The binder in this study covered a patch of a eukaryotic peptidylprolyl isomerase where beta strands meet loops and the ends of short helices. That surface mixes aromatic side chains with charged ones. Against it, the 64-residue minibinder placed its second and third helices and the loop that joins them.

Target sequence: MALNISTELGVIRLRLRPDAAPETASYISRAAAAGAYDGTSFYRSDFVIQCGLHGSGKPNPLGVDLKVNETALHQRVSNARGTAAVAHWDVPDCGNTEFFINLGANSHLDAAYGGYCVFACVEDDASFAVVDQIAEAVKQRSKVAIQSITVS

Starting binder: MSREEVRRIIEEVFRELDPEGSEEELEEFVKFVLKALKGGYPSTEESLKASVFILYENWKEARQ

Co-folded model of the target and the binder:
Amino acid sequence: MALNISTELGVIRLRLRPDAAPETASYISRAAAAGAYDGTSFYRSDFVIQCGLHGSGKPNPLGVDLKVNETALHQRVSNARGTAAVAHWDVPDCGNTEFFINLGANSHLDAAYGGYCVFACVEDDASFAVVDQIAEAVKQRSKVAIQSITVS
Amino acid sequence: MSREEVRRIIEEVFRELDPEGSEEELEEFVKFVLKALKGGYPSTEESLKASVFILYENWKEARQ
């Protein structure tokens, strides 16, 4: 099962990792299927690219935040290049629709604030190329719109 | 980067893009940016400025 993130620069296929984070993968998938990410953007590019509803004016269609941090509860997956994880700040179980894709090995995220929970990974080389193009575009101060995220 | 360095850069970008912005608006924008930096601070000033620029556009649009 995969998320397909469609952008003007191409499609990123993320293979879901329910072995690592079943509730997190389900939460992000349900938000995507409800259209949460449509018309939002990748707005951050540094050691990750990051997207979500922050600053979009759109409500979270699920009406609730994700109340669990699954980082240590199941199969452990490090924040390696190409993994996707739920963003949160200083409290481990305050995640919501915001997620990021790691541009490199960011293992310091595995323990920071209770860990940043990996729930998916980039599936193929074509998707990695799109991730890198988005990272460069955002670095050049061009936000990249998300047209849709579908589940397949 | 330190929180102090990140704040200085956010303020610098804000003042460039919104020279008539109030101190209250600056504080609102600083908080808006810091919320988006979940997962840790950027490693370079250049990367931070790029994100702050895009976040300013989003912040400005959301206020309209």

Each variant carried one replacement in the binder and was compared with the parent sequence, the best design up to that point. Every structure and outcome here reflects how a computer model saw the interface, and none was measured at the bench.

## Variant 1: E61A

E61, in the binder's third helix, formed a salt bridge with target K143. Replacing it with alanine left predicted binding about the same, and the parent sequence stayed. A61 made no lasting contact, so the bridge seemed dispensable, perhaps because water competes well for exposed charges.

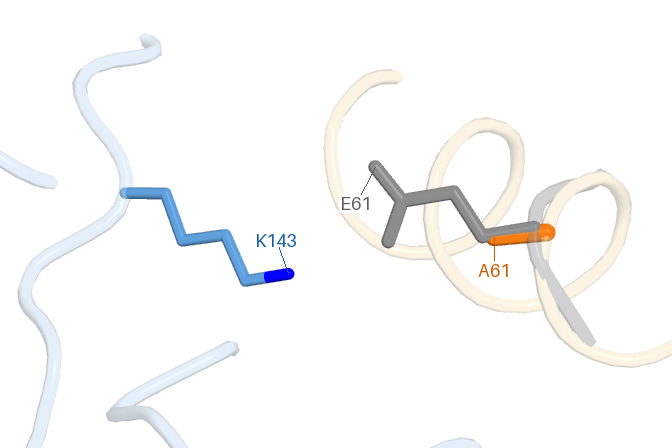
E61A near target K143, with the old side chain in gray, the new one in orange and target residues in blue. In every panel, a dashed line is a polar contact in that particular model; the text counts only contacts that most of the models share.

## Variant 2: A36L

In the second helix, A36 rested against target Y43 and hydrogen bonded through its backbone to target Q50. With leucine here, the design was predicted to bind far better, and it became the parent sequence.

L36 kept both contacts and also reached target H54, G55 and E98, probably filling space that alanine left empty. The surroundings adjusted too. Binder L55 and N58 gained contacts with target G55, and N58 with target S56, while binder F32, K35 and K38 each gave up an interaction.

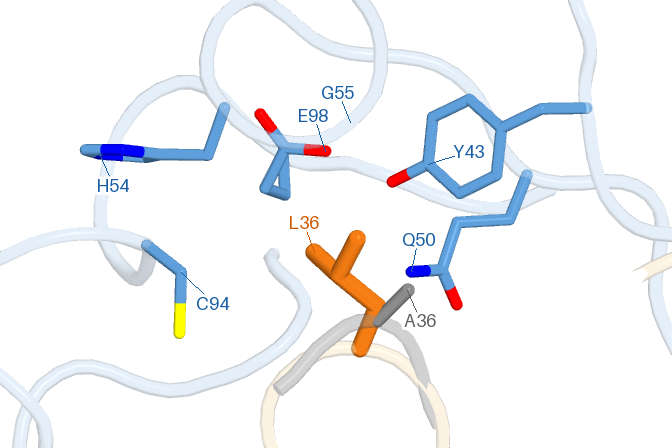
A36L among target Y43, Q50, H54, G55 and E98.

## Variant 3: S47N

S47, in the third helix, only grazed target S45, D46 and K139. Asparagine made no real difference to predicted binding and was not kept. N47 leaned on target K139, and binder A50 met target R141, but these extra touches apparently counted for little.

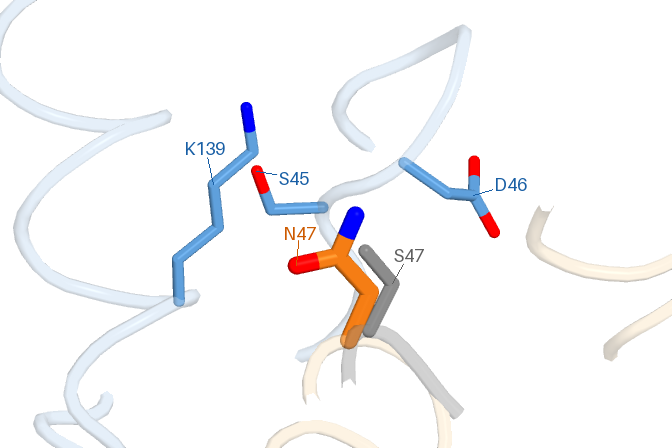
S47N beside target S45, D46 and K139.

## Variant 4: I54L

Further along that helix, I54 nestled among target Y43, V138, R141 and K143. The leucine variant was level with the parent sequence by the score and was set aside. L54 held the same neighbors and added target S142, suggesting that either branching pattern suited this spot.

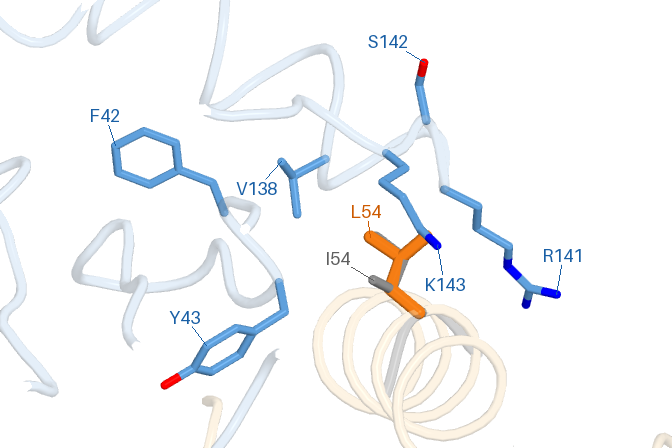
I54L with target Y43, V138, R141, S142 and K143.

## Variant 5: L36Q

Glutamine replaced L36, whose side chain lay against target Y43, H54, G55 and E98. Predicted binding was far weaker, and leucine stayed. The model found no reliable placement for the binder, leaving no new contacts to read. Burying an amide without good hydrogen bond partners may have been too costly.

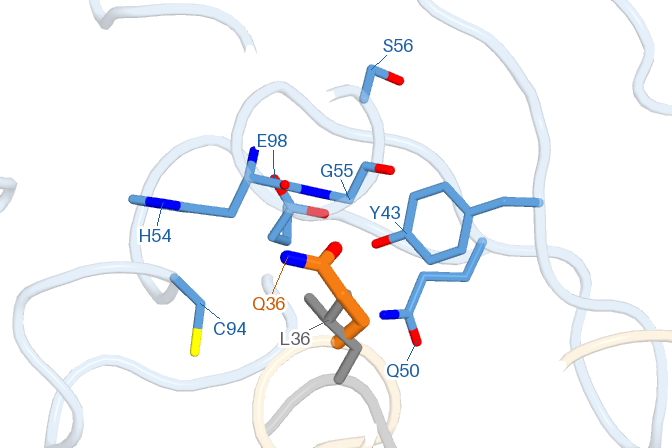
L36Q laid onto the earlier design's pose, near target Y43, Q50, H54 and E98.

## Variant 6: L36R

The same leucine, lodged between target Y43, H54 and their neighbors, next became arginine. This variant was predicted to bind far worse and was dropped. Again no trustworthy complex emerged, despite the nearby negative charge of target E98. Together, the replacements here suggested a site that wants nonpolar bulk.

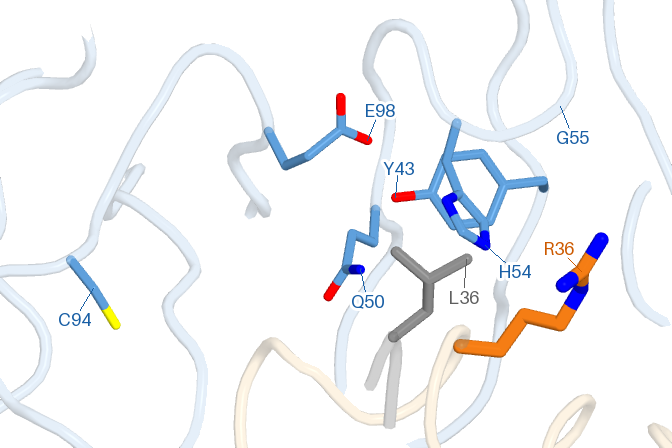
L36R near target Y43, Q50, H54 and E98.

## Variant 7: Y41F

Y41, in the binder's connecting loop, just brushed target F47. Removing its hydroxyl to give phenylalanine left the score essentially unchanged, so tyrosine remained. F41 made the same faint contact, and the hydroxyl appeared to contribute little.

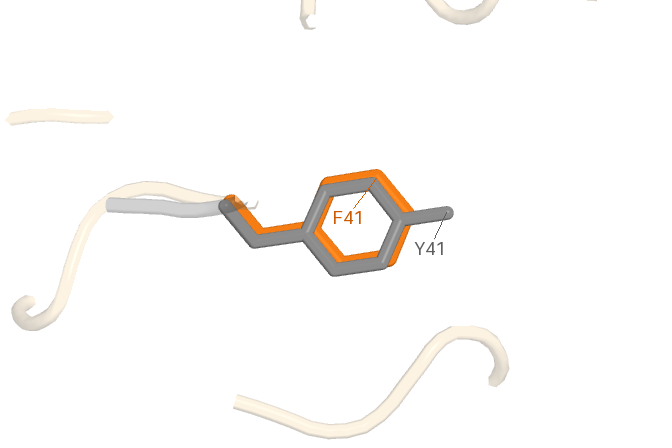
Y41F, with no target residue close enough to be drawn.

## Variant 8: S47D

Aspartate took the place of S47, which lay loosely beside target S45, D46 and K139. The design was predicted to bind better and became the parent sequence. D47 formed a salt bridge with target K139. Since the similarly sized but neutral asparagine had made no difference, the charge was the likely source of the gain.

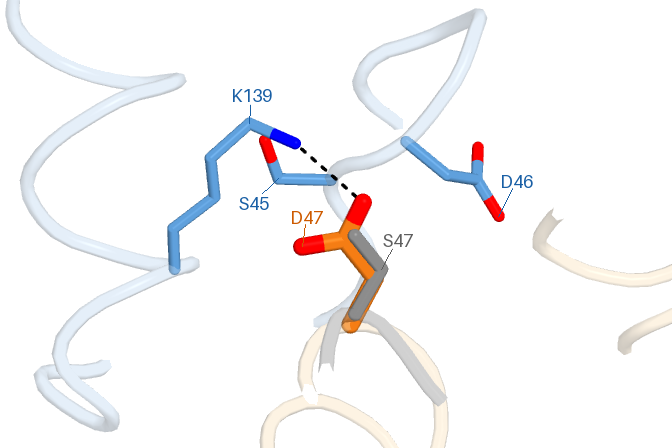
S47D beside target S45, D46 and K139.

## Variant 9: K38G

In the parent sequence, loop residue K38 paired with target D90 in a salt bridge. Glycine was expected neither to help nor to hurt, and was not adopted. The bridge disappeared, while the G38 backbone hydrogen bonded to target Y116. One interaction may have offset the other, or neither mattered much.

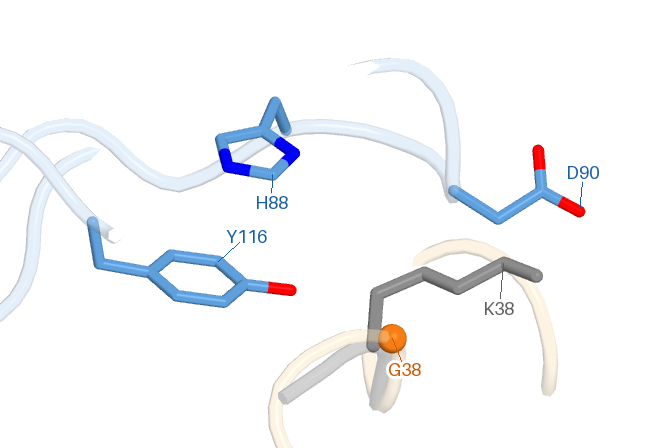
K38G near target H88, D90 and Y116.

## Variant 10: F53E

F53, in the third helix, lay against target R141. With glutamate in its place, predicted binding held steady, and the parent sequence was retained. E53 still touched that arginine and added a salt bridge to it, and binder A50 reached it too. The charge pair may simply have made up for the lost ring.

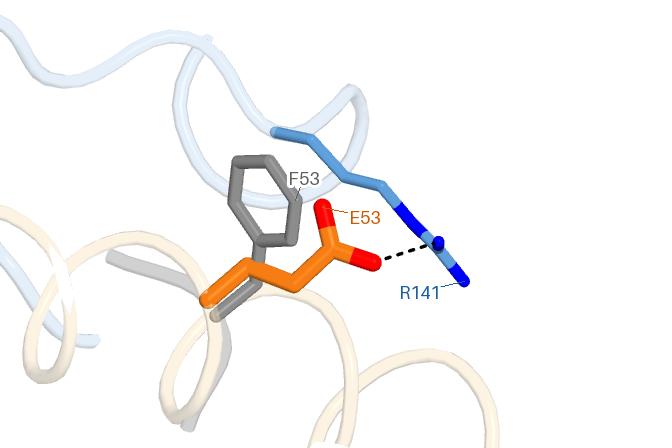
F53E next to target R141.

## Variant 11: I54Q

I54, seated between target Y43, V138, R141 and K143, was changed to glutamine. The result was far inferior by the score and was discarded. No dependable binding arrangement was predicted. As leucine had been tolerated, the position probably needed a greasy side chain against the tyrosine, the valine and the carbon stems of the basic residues.

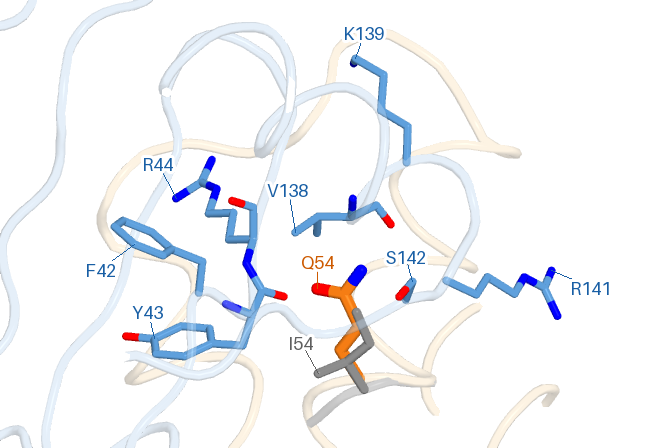
I54Q laid onto the earlier design's pose, near target Y43, V138 and R141.

## Variant 12: G39L

G39, in the connecting loop, offered only a backbone hydrogen bond to target Y116. Leucine made predicted binding stronger, and this variant became the parent sequence.

The hydrogen bond was gone, but L39 reached into a hydrophobic pocket formed by target F47, V48, F100, L109 and Y116. Covering that surface plausibly outweighed the lost bond. Loop glycines are often needed for their unusual backbone angles, yet this one evidently could be spared.

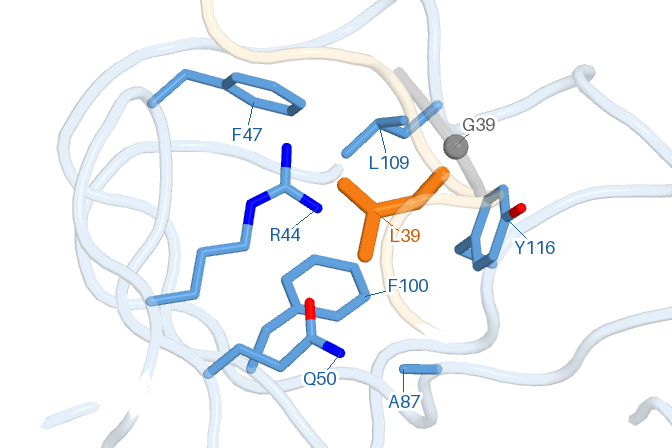
G39L among target F47, F100, L109 and Y116.

## Variant 13: L55Y

L55, in the third helix, touched target Y43 and G55. Tyrosine was expected to hurt badly and was not carried forward. Y55 stayed against target Y43 but met R44 instead of G55. Meanwhile, binder L36 lost its contacts with target G55 and E98, and its backbone hydrogen bond moved from target Q50 to R44. The larger ring seemed to have nudged L36 out of its seat.

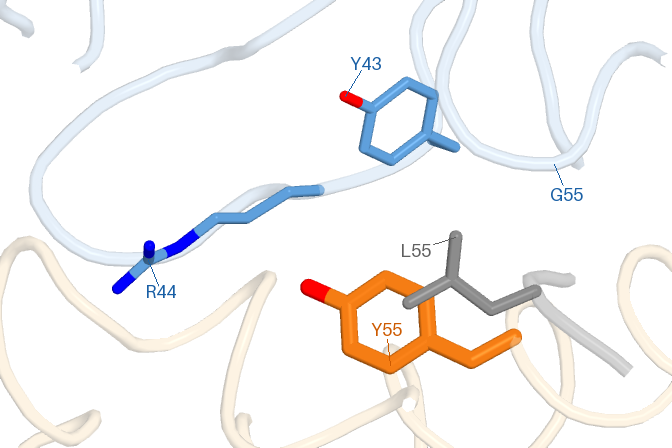
L55Y with target Y43, R44 and G55.

## Variant 14: Y41L

Leucine was tried in place of Y41, which made only glancing contact with target R44 and F47. Predicted binding was weaker, so tyrosine stayed. L41 was similarly peripheral, and binder S51 lost touch with target R44, but the contacts offered no clear explanation. Given that phenylalanine was tolerated, an aromatic ring may help to shape the binder's own loop.

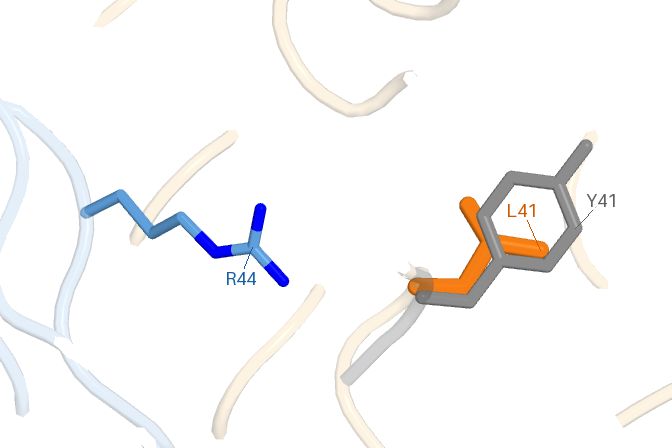
Y41L near target R44.

## Variant 15: L55F

Phenylalanine replaced L55, the neighbor of target Y43 and G55. The variant was predicted to bind far worse, and the parent sequence stood. Like tyrosine, F55 traded target G55 for R44, and binder L36 again lost target E98. Because this ring has no hydroxyl, size or shape was the likelier problem in both cases.

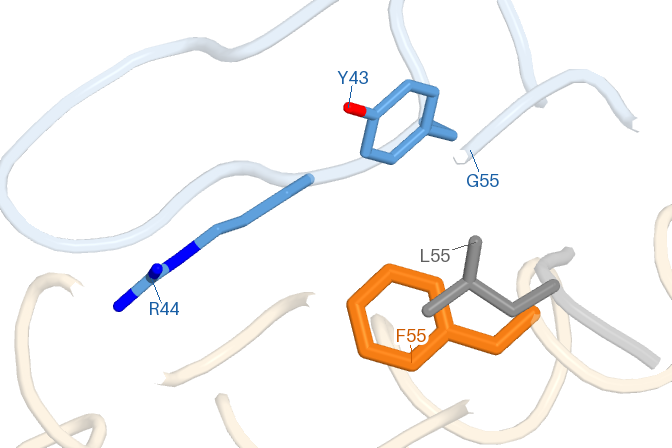
L55F with target Y43, R44 and G55.

## Variant 16: F53Y

F53, resting on target R141, gained a hydroxyl to become tyrosine. By the score it was a tie, and phenylalanine was kept. Y53 held the same contact, while binder S51 lost target R44 at no apparent cost. With glutamate also tolerated, position 53 looked permissive.

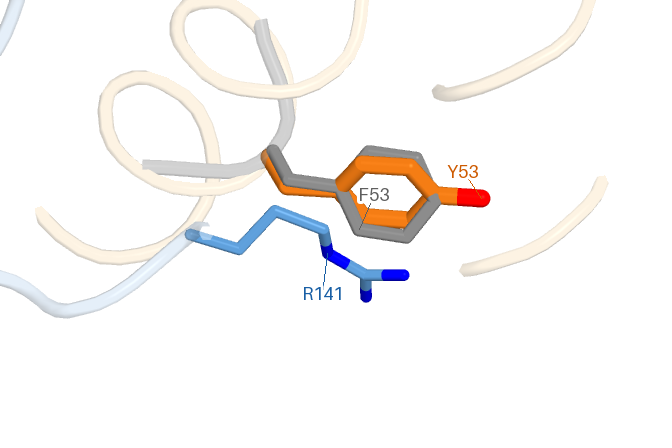
F53Y next to target R141.

## What the target wanted

The best design came from variant 12 and combined A36L, S47D and G39L. It was predicted to bind far better than the starting binder, and its interface was modelled with confidence.

Final binder: MSREEVRRIIEEVFRELDPEGSEEELEEFVKFVLKLLKLGYPSTEEDLKASVFILYENWKEARQ

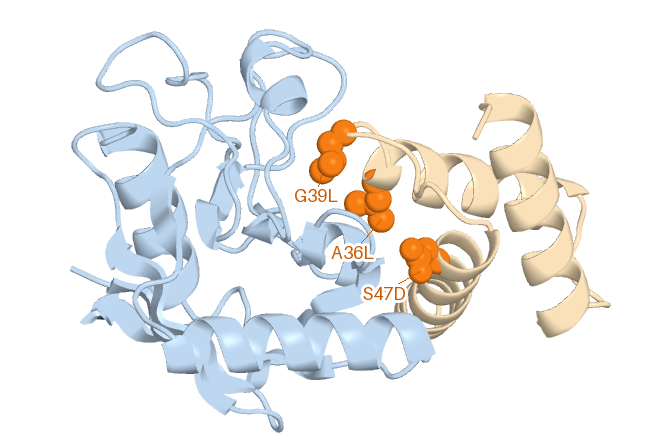
The final complex, with the target in pale blue, the binder in pale orange and the side chains that differ from the start as orange spheres.

The predictions favored an interface carried by branched, nonpolar side chains. These were leucine at binder position 36 against target H54, G55 and E98, leucine at 39 in the pocket around target F100, isoleucine or leucine at 54 by target V138, and leucine at 55 by target Y43. They also favored a negative charge at binder position 47, facing target K139, and an aromatic ring at binder position 41. Binder positions 38, 53 and 61 accepted the replacements tried, even when a salt bridge came or went.

The changes to avoid, by the same predictions, were polar or charged side chains at binder position 36, glutamine at 54, aromatic rings at 55 and, less severely, leucine at 41.